# Antibody side chains against a bacterial zinc ribbon protein

A loop phenylalanine, lying against the antibody's CDR-H3 in the starting model, is the landmark of this site on a bacterial putative zinc ribbon domain-containing protein. The site also takes in a charged N-terminal stretch and a helical face bearing methionine and tryptophan. All structures and binding effects here are inferred by computation, not observed in experiments.

Target sequence: MEERKFCQCCGMPLDKPADAGTEANGSPSADYCRYCYQKGAFTAPDATMDDIIAFNLKFNAENGHPFGPQEEAEKMMRSWFPTLKRWQKA

Starting antibody Fv: VH: EVQLVESGGGLVQPGGSLRLSCAASGFTISNYDIHWVRQAPGKGLEWVAGIDASDGSTYYADSVKGRFTISADTSKNTAYLQMNSLRAEDTAVYYCARFIKYPPFNYDYWGQGTLVTVSS VL: DIQMTQSPSSLSASVGDRVTITCRASQFVESIILAWYQQKPGKAPKLLIYGASFLRSGVPSRFSGSGSGTDFTLTISSLQPEDFATYYCQQSYSRSLTFGQGTKVEIK

Backbone model:
């Protein structure tokens, strides 16, 4: 049974090969999406968790709420993102 | 203001075909998945198929794979379910629903359903 | 596929009762992908709880969800006449989405 995987930075589902980011050698990332991770590095290396949440909420508002209502989406990200690899403390 | 309206249900013989439509209004389907979920009389809910209208990716339950085809026409803001080789066990109310394709992954709006009866 | 098994399949209760419905997954399910729906006869399902424990806007506070891993619970703290319905849990952890078989809550 294939379990669903999520970008460990922004929560995007990695359901399709094209969703994956890239390692330095060009191979697909197992952990991060193409928007967050390219050529072995984060595209926004200095972003905080709050910055990524704010970016996602802005995208949501501008694109007809594909993540659901703003308030519900924010509540979900603030509860969930601390468990993602990028935002975990060792 | 978000609405999903199913149509195309009816009575069909085993082995027959039927095409369902799901007309969406109040949102652009390319920002979401559209799924079909069915419910046999007196039974529970069963996911059937889904489409990501932004890139045309499709997903099917094993019970319908090879017999049903989901599609979307973004210019008409409408999804379709082509059902071929219908069987008695396909008898159900067919709902289309908007699926939030980002966590928390839920169906936030549903149509009222269209009945498909497959009777020998 | 991940099987979702609800318990009980049906129950009879009186207005004012506390009702508890359980949903067990056949394998680990992250709580973020677990939802609960209410369905009344002749109507489409309606989302109650998302992410196992978050209440959908407009849903009365007598509904609550909890649990993690394989065991999840929907609770109605004081059953009301409009709560007599069938309740379904649903997982989307796998790409093959599955629902529980449903729990019918009836008037005693």
């Amino acid at each position: 049974m294939e379990e669903r995987k999520f970008c460990q930075c922004c929560g995007m589902p990695l359901d399709k090969p094209a969703d994956a980011g890239t390692e330095a050698n060009g191979s697909p990332s197992a952990d991060y999406c193409r928007y967050c991770y390219q050529k072995g590095a984060f595209t926004a290396p200095d972003a905080t968790m709050d910055d990524i949440i704010a970016f996602n909420l802005k995208f949501n508002a501008e694109n007809g709420h594909p993540f659901g209502p703003q308030e519900e989406a924010e509540k979900m990200m603030r509860s969930w993102f601390p468990t993602l690899k990028r935002w975990q403390k060792a | 203001e978000v609405q999903l309206v199913e149509s195309g249900g009816g009575l069909v013989q085993p082995g027959g075909s039927l095409r369902l439509s799901c007309a969406a209004s109040g949102f652009t389907i390319s920002n979401y998945d559209i799924h079909w979920v069915r419910q046999a009389p007196g039974k529970g809910l069963e996911w059937v198929a889904g489409i990501d209208a932004s890139d045309g990716s499709t997903y099917y339950a094993d019970s319908v794979k090879g017999r049903f085809t989901i599609s979307a026409d973004t210019s008409k803001n409408t999804a379709y379910l082509q059902m071929n080789s219908l069987r008695a066990e396909d008898t159900a109310v067919y709902y289309c629903a908007r699926f939030i394709k980002y966590p928390p992954f839920n169906y936030d709006y549903w149509g009222q359903g269209t009945l498909v009866t497959v009777s020998s | 596929d991940i099987q979702m098994t609800q318990s009980p399949s049906s129950l009879s209760a009186s207005v004012g009762d506390r009702v508890t419905i359980t949903c067990r997954a056949s394998q680990f399910v992250e709580s973020i992908i677990l939802a609960w729906y209410q369905q009344k006869p002749g109507k489409a399902p309606k989302l109650l709880i998302y992410g196992a424990s978050f209440l959908r806007s407009g849903v009365p506070s007598r509904f609550s969800g909890s649990g993690s891993g394989t065991d999840f619970t929907l609770t109605i703290s004081s059953l009301q006449p409009e709560d007599f319905a069938t309740y379904y849990c649903q997982q989307s952890y796998s790409r093959s989405l599955t629902f529980g078989q449903g729990t019918k809550v009836e008037i005693k």

Antibody residues carry HC (heavy chain) or LC (light chain) and are numbered sequentially along each chain. Unlabelled residues belong to the target. Each variant is made from, and compared with, the best design so far, called the template.

## HC I100→L / HC P103→A / LC Y93→N

In CDR-H3, HC I100 rests on F67, and HC P103 on F6, P13 and W80. In CDR-L3, LC Y93 touches and hydrogen-bonds to E3 and pairs its backbone with that of R4. Predicted affinity rises, and this variant becomes the template.

HC L100 now meets G68, and HC A103 meets M76 and W80. LC N93 keeps only the R4 backbone bond, so the E3 contacts appear dispensable. LC I32 gains F6, while HC D55 and HC P104 loosen against K16 and M76, respectively. Removing a proline may let CDR-H3 settle differently, but no single change can take the credit.

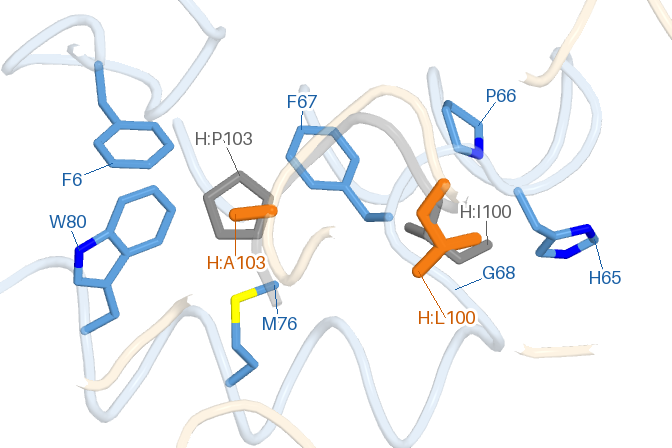
HC P103→A and HC I100→L near F67, G68, M76 and W80, with old side chains gray, new ones orange and target residues blue. Each close-up shows one of several predicted models, with close polar atoms joined by dashes; the text counts only contacts that most of the models share.

## HC Y102→A / HC P104→I / LC I32→F

In CDR-H3, HC Y102 lies among P13, F59, P66 and F67, with a backbone hydrogen bond to P66, while HC P104 grazes F67 and M76. LC I32 in CDR-L1 contacts F6, M76 and W80. The variant is predicted to bind much more weakly.

HC A102 retains only F67. HC I104 reaches F67, E72 and A73, and LC F32 keeps the same partners, but HC A103 loses W80. Stripping the tyrosine ring from its nonpolar surroundings is a likely cost.

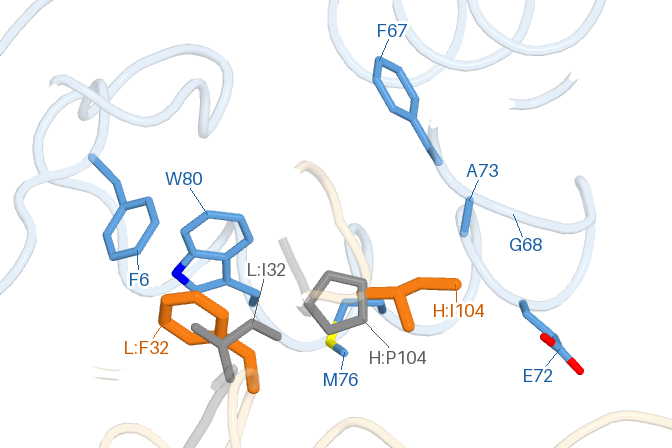
LC I32→F and HC P104→I with F6, F67, E72, M76 and W80.

## HC Y32→V / HC Y102→F / HC A103→F

HC Y32 in CDR-H1 hydrogen-bonds to the G64 backbone, HC Y102 spans P13, F59, P66 and F67, and HC A103 touches M76 and W80. Predicted affinity falls sharply.

HC V32 trades the hydrogen bond for contact with P66, and HC F102 holds only P13 and F67. HC F103 spreads across G11, F67, M76, M77, W80 and F81. That added hydrophobic contact may come at the price of displacing the loop and losing hydrogen bonds.

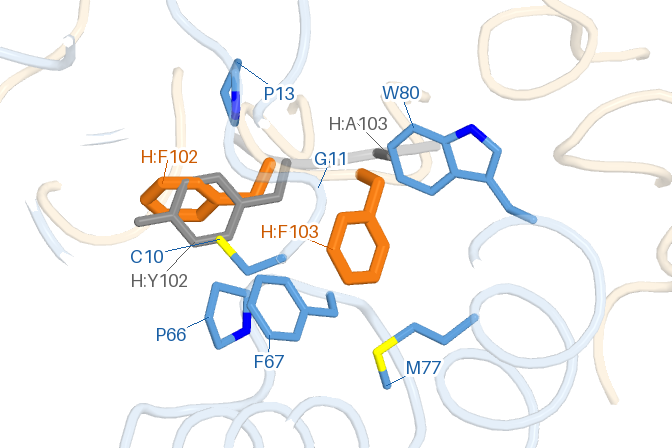
HC A103→F and HC Y102→F among G11, P13, F67, M77 and W80.

## HC Y102→H / LC F54→W / LC R56→K

HC Y102 occupies the patch around F67. In CDR-L2, LC F54 lies along helical K75, M76 and S79, and LC R56 forms a salt bridge with E72. Predicted binding is reduced.

HC H102 keeps P13, P66 and F67 but loses F59 and the backbone bond. LC W54 loses K75, while LC K56 preserves the salt bridge. Either replacement ring may fit less well despite remaining aromatic.

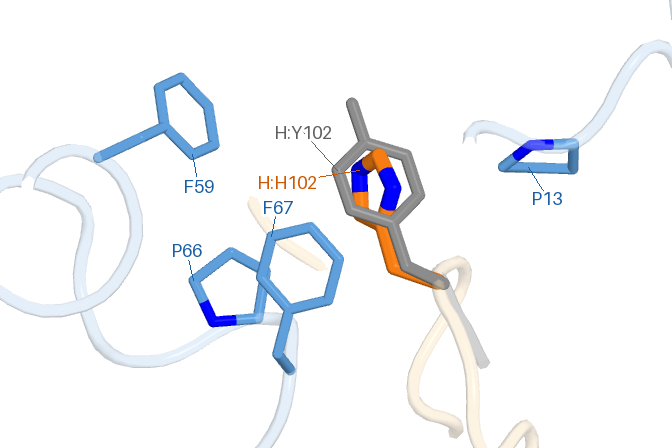
HC Y102→H beside P13, F59, P66 and F67.

## LC Y50→K / LC S92→T

Framework residue LC Y50 leans on E72, and LC S92 in CDR-L3 hydrogen-bonds to R4 through its backbone. The predicted effect is strongly negative.

LC T92 keeps that bond. LC K50 makes a salt bridge to E72, but LC R56 loses its own. The lysine seems to compete for a carboxylate that already has a partner, while giving up an aromatic surface.

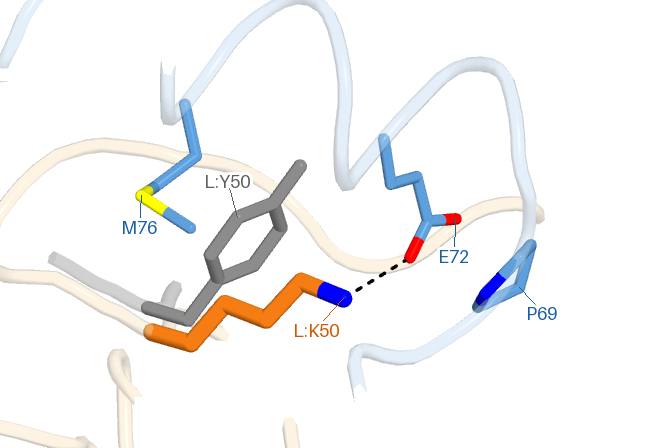
LC Y50→K near P69, E72 and M76.

## HC Y102→S / LC S92→D

HC Y102 contacts P13, F59, P66 and F67, and the LC S92 backbone bonds to R4. This pair is predicted to bind far more weakly.

LC D92 gains a salt bridge with R4, but HC S102 reaches only F67. As with alanine, a small side chain probably leaves the nonpolar patch uncovered, and the new charge pair does not rescue the variant.

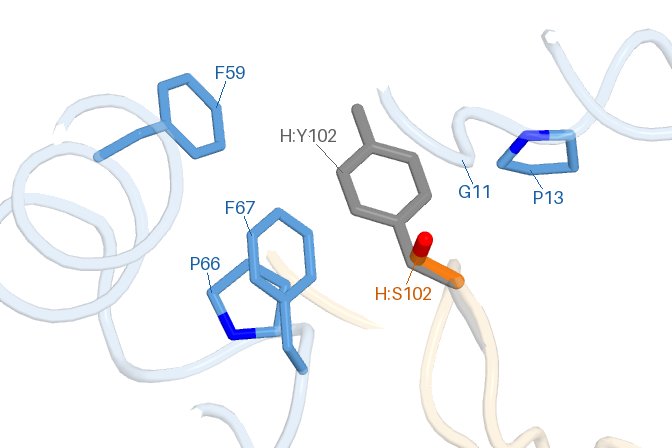
HC Y102→S with P13, F59, P66 and F67.

## LC R56→Q / LC N93→Y / LC R95→Y

LC R56 pairs with E72, and LC N93 shares a backbone bond with R4. LC R95 in CDR-L3 lies against D15, making a salt bridge and a hydrogen bond to its backbone. Predicted binding is greatly reduced.

The modelled complex is too uncertain for its new contacts to be read. Removing both arginines from their acidic partners is a plausible cause, but remains conjecture.

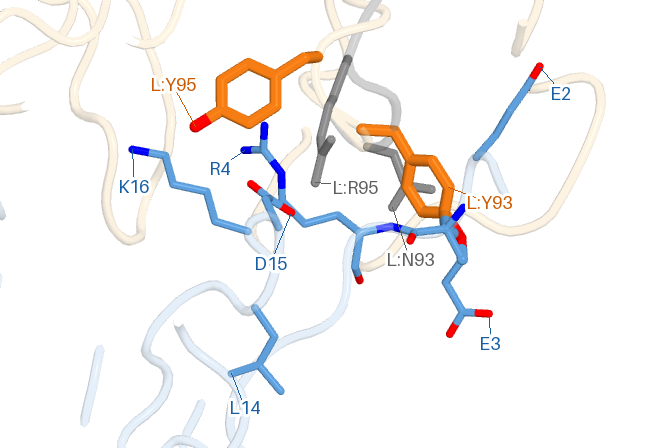
LC R95→Y and LC N93→Y with E3, R4 and D15.

## LC Y50→I / LC F54→L / LC R56→K

All three face the helix: LC Y50 touches E72, LC R56 pairs with its charge, and LC F54 covers K75, M76 and S79. Predicted affinity falls.

LC I50 has no lasting target contact, LC L54 loses K75, and LC K56 maintains the salt bridge. The smaller aliphatic side chains probably cover this face less fully than the rings.

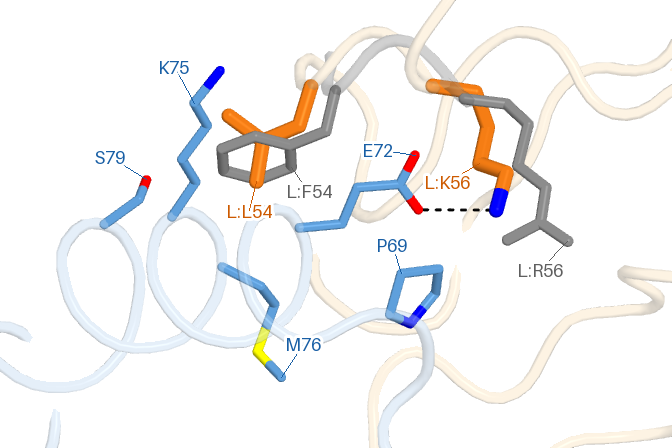
LC F54→L and LC R56→K beside E72, K75, M76 and S79.

## HC Y32→D / HC Y102→F / LC S57→E

HC Y32 bonds to the G64 backbone, HC Y102 sits in the F67 patch, and LC S57 in CDR-L2 bonds to E72 through its backbone. The predicted effect is large and negative.

HC D32 touches P66 instead of G64, and HC F102 loses F59 and the P66 backbone bond. LC E57 keeps its hydrogen bond but brings negative charge close to E71 and E72. Repulsion may compound the heavy-chain losses.

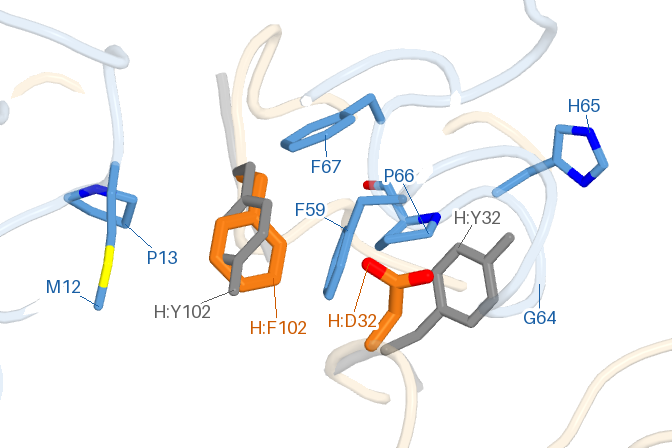
HC Y102→F and HC Y32→D near P13, F59, G64, P66 and F67.

## HC Y32→H / HC S57→T / LC I33→N

HC Y32 bonds to the G64 backbone. HC S57 in CDR-H2 only brushes K16, as LC I33 in CDR-L1 does F6. The variant is predicted to bind more tightly and becomes the template.

HC H32 bonds to the H65 backbone and rests on P66, HC T57 settles against K16, and LC N33 remains marginal. Nearby, HC N31 fits against N63, HC L100 gains F67, and HC K101 gains a backbone bond with P66. A closer fit along this target loop may explain the combined gain.

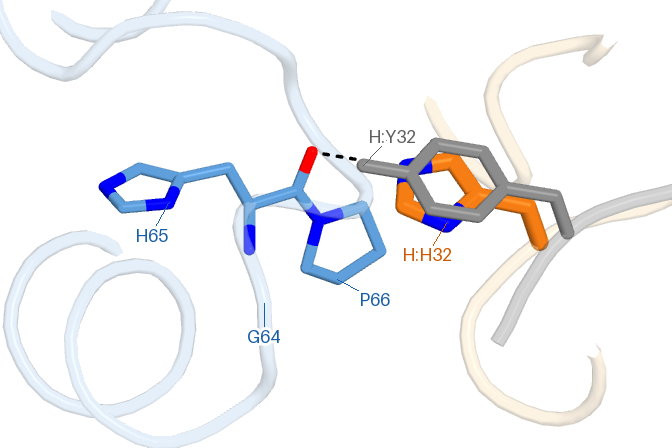
HC Y32→H beside G64, H65 and P66.

## HC Y102→W / HC P104→Y / HC F105→L

In this template, HC Y102 contacts P13, P66 and F67, HC P104 touches M76, and neighbouring HC F105 covers R4, F6 and P13. Predicted affinity drops steeply.

HC W102 meets M12, P13 and F67 but loses P66, including the backbone bond. HC Y104 adds F67 and a hydrogen bond to the A73 backbone, while HC L105 loses P13. The larger rings may shift CDR-H3, and leucine may underfill the phenylalanine's place.

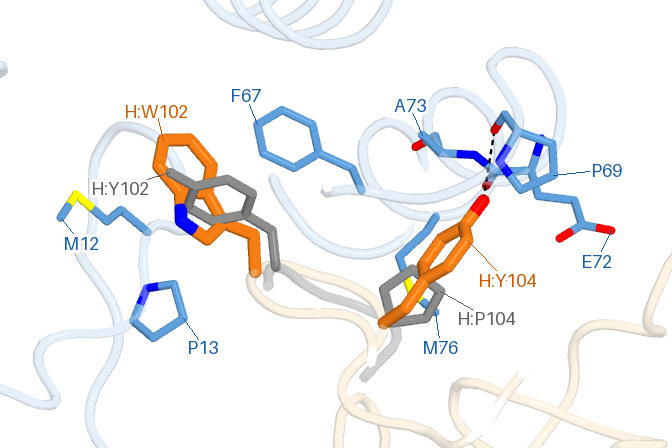
HC Y102→W and HC P104→Y among M12, P13, F67, A73 and M76.

## HC Y107→F / LC S96→M

HC Y107 in CDR-H3 makes no persistent target contact, and LC S96 in CDR-L3 touches M1. Predicted binding is improved, and both changes enter the template.

HC F107 also stays off the target, and LC M96 only skims E2. These contacts do not explain the gain.

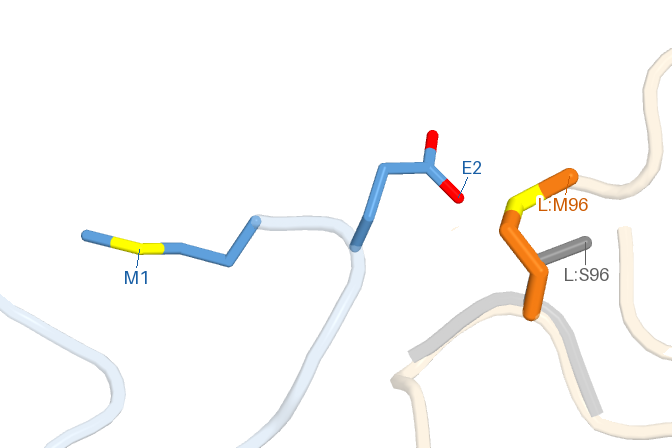
LC S96→M near M1 and E2.

## HC D52→T / LC N93→W

HC D52 in CDR-H2 forms a salt bridge with K16, and LC N93 pairs with the R4 backbone. The variant is predicted to bind more weakly.

HC T52 loses touch with the target. LC W93 keeps the backbone bond and lies across E3, R4 and F6, while HC H32 shifts from H65 and P66 to G64. The lost charge pair may outweigh the tryptophan's added surface.

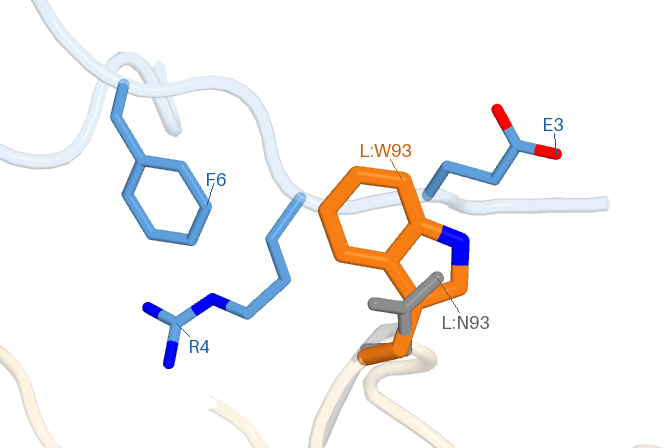
LC N93→W with E3, R4 and F6.

## HC N31→R / LC I32→V / LC S94→K

HC N31 in CDR-H1 touches N63 and bonds to its backbone, and LC S94 in CDR-L3 does likewise with E2. LC I32 contacts F6, M76 and W80. The predicted effect is negative.

HC R31 still bonds to N63, though no longer to its backbone, and LC K94 moves to M1 and E3. LC V32 keeps the same partners with less bulk. Short polar side chains may be better placed to reach the target backbone than long basic ones.

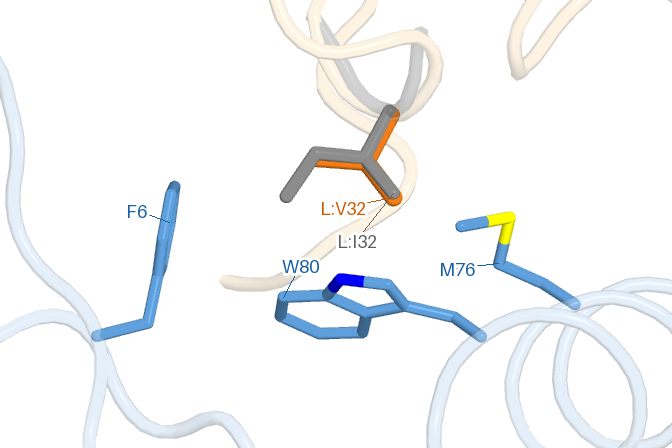
LC I32→V beside F6, M76 and W80.

## HC F105→W / LC Y50→H / LC M96→K

HC F105 covers R4, F6 and P13, LC Y50 leans on E72, and LC M96 skims E2. Predicted affinity falls substantially.

HC W105 keeps the same partners and LC K96 meets E2, but LC H50 hardly reaches E72. CDR-L3 gains backbone bonds, while the heavy chain loses hydrogen bonds to N63 and K16. The bulkier tryptophan may shift the fit, although thinner contact with E72 could also matter.

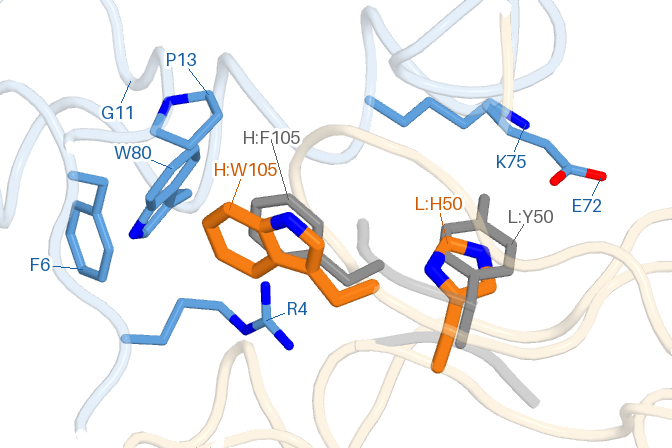
HC F105→W and LC Y50→H with R4, F6, P13 and E72.

## HC T57→D / HC K101→S / LC R95→F

HC T57 touches and hydrogen-bonds to K16, and HC K101 in CDR-H3 pairs with the P66 backbone. LC R95 makes a salt bridge to D15 while lying against the like-charged R4. The variant is predicted to bind much more weakly.

HC D57 gains a salt bridge to K16, and HC S101 keeps the backbone bond. LC F95 touches E2, R4 and D15 but cannot pair with a charge. Losing that bridge is a likely cost, though the overall shift toward negative charge may contribute.

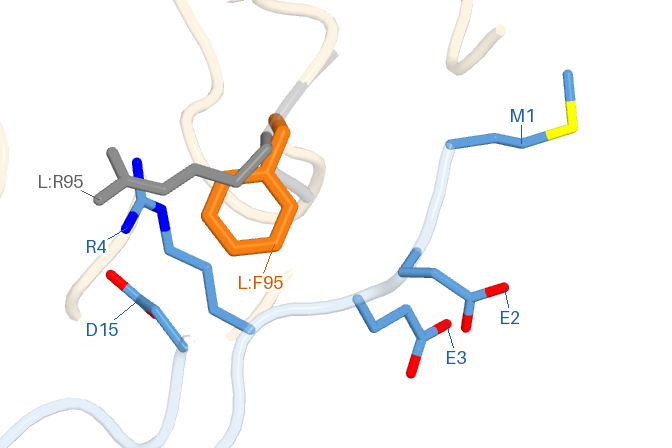
LC R95→F near E2, R4 and D15.

## LC F54→T / LC S94→D / LC R95→Y

LC F54 covers K75, M76 and S79, LC S94 bonds to the E2 backbone, and LC R95 pairs with D15. Predicted binding is sharply reduced.

LC T54 retains only K75, and LC Y95 only R4. LC D94 loses the hydrogen bond and sits loosely by E2, E3 and R4. The light chain appears to lose its hold on the helix and the N-terminal stretch together.

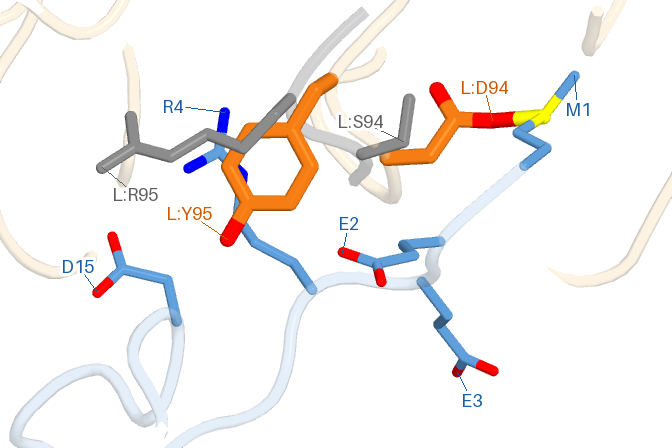
LC R95→Y and LC S94→D with E2, E3, R4 and D15.

## HC Y32→H / S57→T / I100→L / P103→A / Y107→F with LC I33→N / Y93→N / S96→M

The best design overall is the template completed by HC Y107→F / LC S96→M. It carries these eight changes, has a confidently modelled interface, and is predicted to bind much more tightly than the starting antibody.

Final antibody Fv: VH: EVQLVESGGGLVQPGGSLRLSCAASGFTISNHDIHWVRQAPGKGLEWVAGIDASDGTTYYADSVKGRFTISADTSKNTAYLQMNSLRAEDTAVYYCARFLKYAPFNFDYWGQGTLVTVSS VL: DIQMTQSPSSLSASVGDRVTITCRASQFVESINLAWYQQKPGKAPKLLIYGASFLRSGVPSRFSGSGSGTDFTLTISSLQPEDFATYYCQQSNSRMLTFGQGTKVEIK

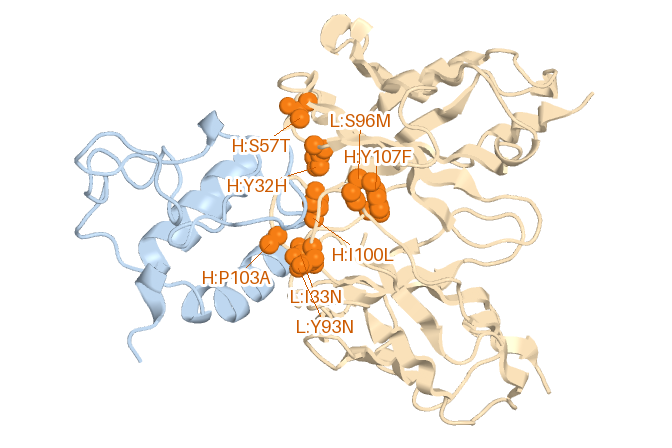
The whole final complex, with the target pale blue, the antibody pale orange and side chains that differ from the start as orange spheres.

## What this target wants from a binder

Every variant combines changes, so preferences at single positions are inferences. At the centre, the predictions favor tyrosine at HC 102, against M12, P13, P66 and F67. Every replacement tried, even phenylalanine, comes with loss of its P66 backbone bond and weaker predicted binding. Compact HC A103 and HC P104, aromatic HC F105 and aliphatic LC I32 cover the adjoining surface of F6, P13, M76 and W80, while HC L100 lies along P66 to G68.

On the helix, the predictions favor the rings of LC Y50 and LC F54. Around the rim, they favor complementary charges: LC R56 for E72, LC R95 for D15, and HC D52 and HC D55 for K16, supported by HC T57. Modest polar side chains such as HC N31, HC H32 and LC S94 suit the exposed target backbone.

The predictions argue against shrinking HC Y102, crowding CDR-H3 with larger rings, removing salt bridges, placing an acid beside E71 and E72, or adding a rival base at LC 50. Extra contacts do not reliably raise predicted affinity when existing ones are given up.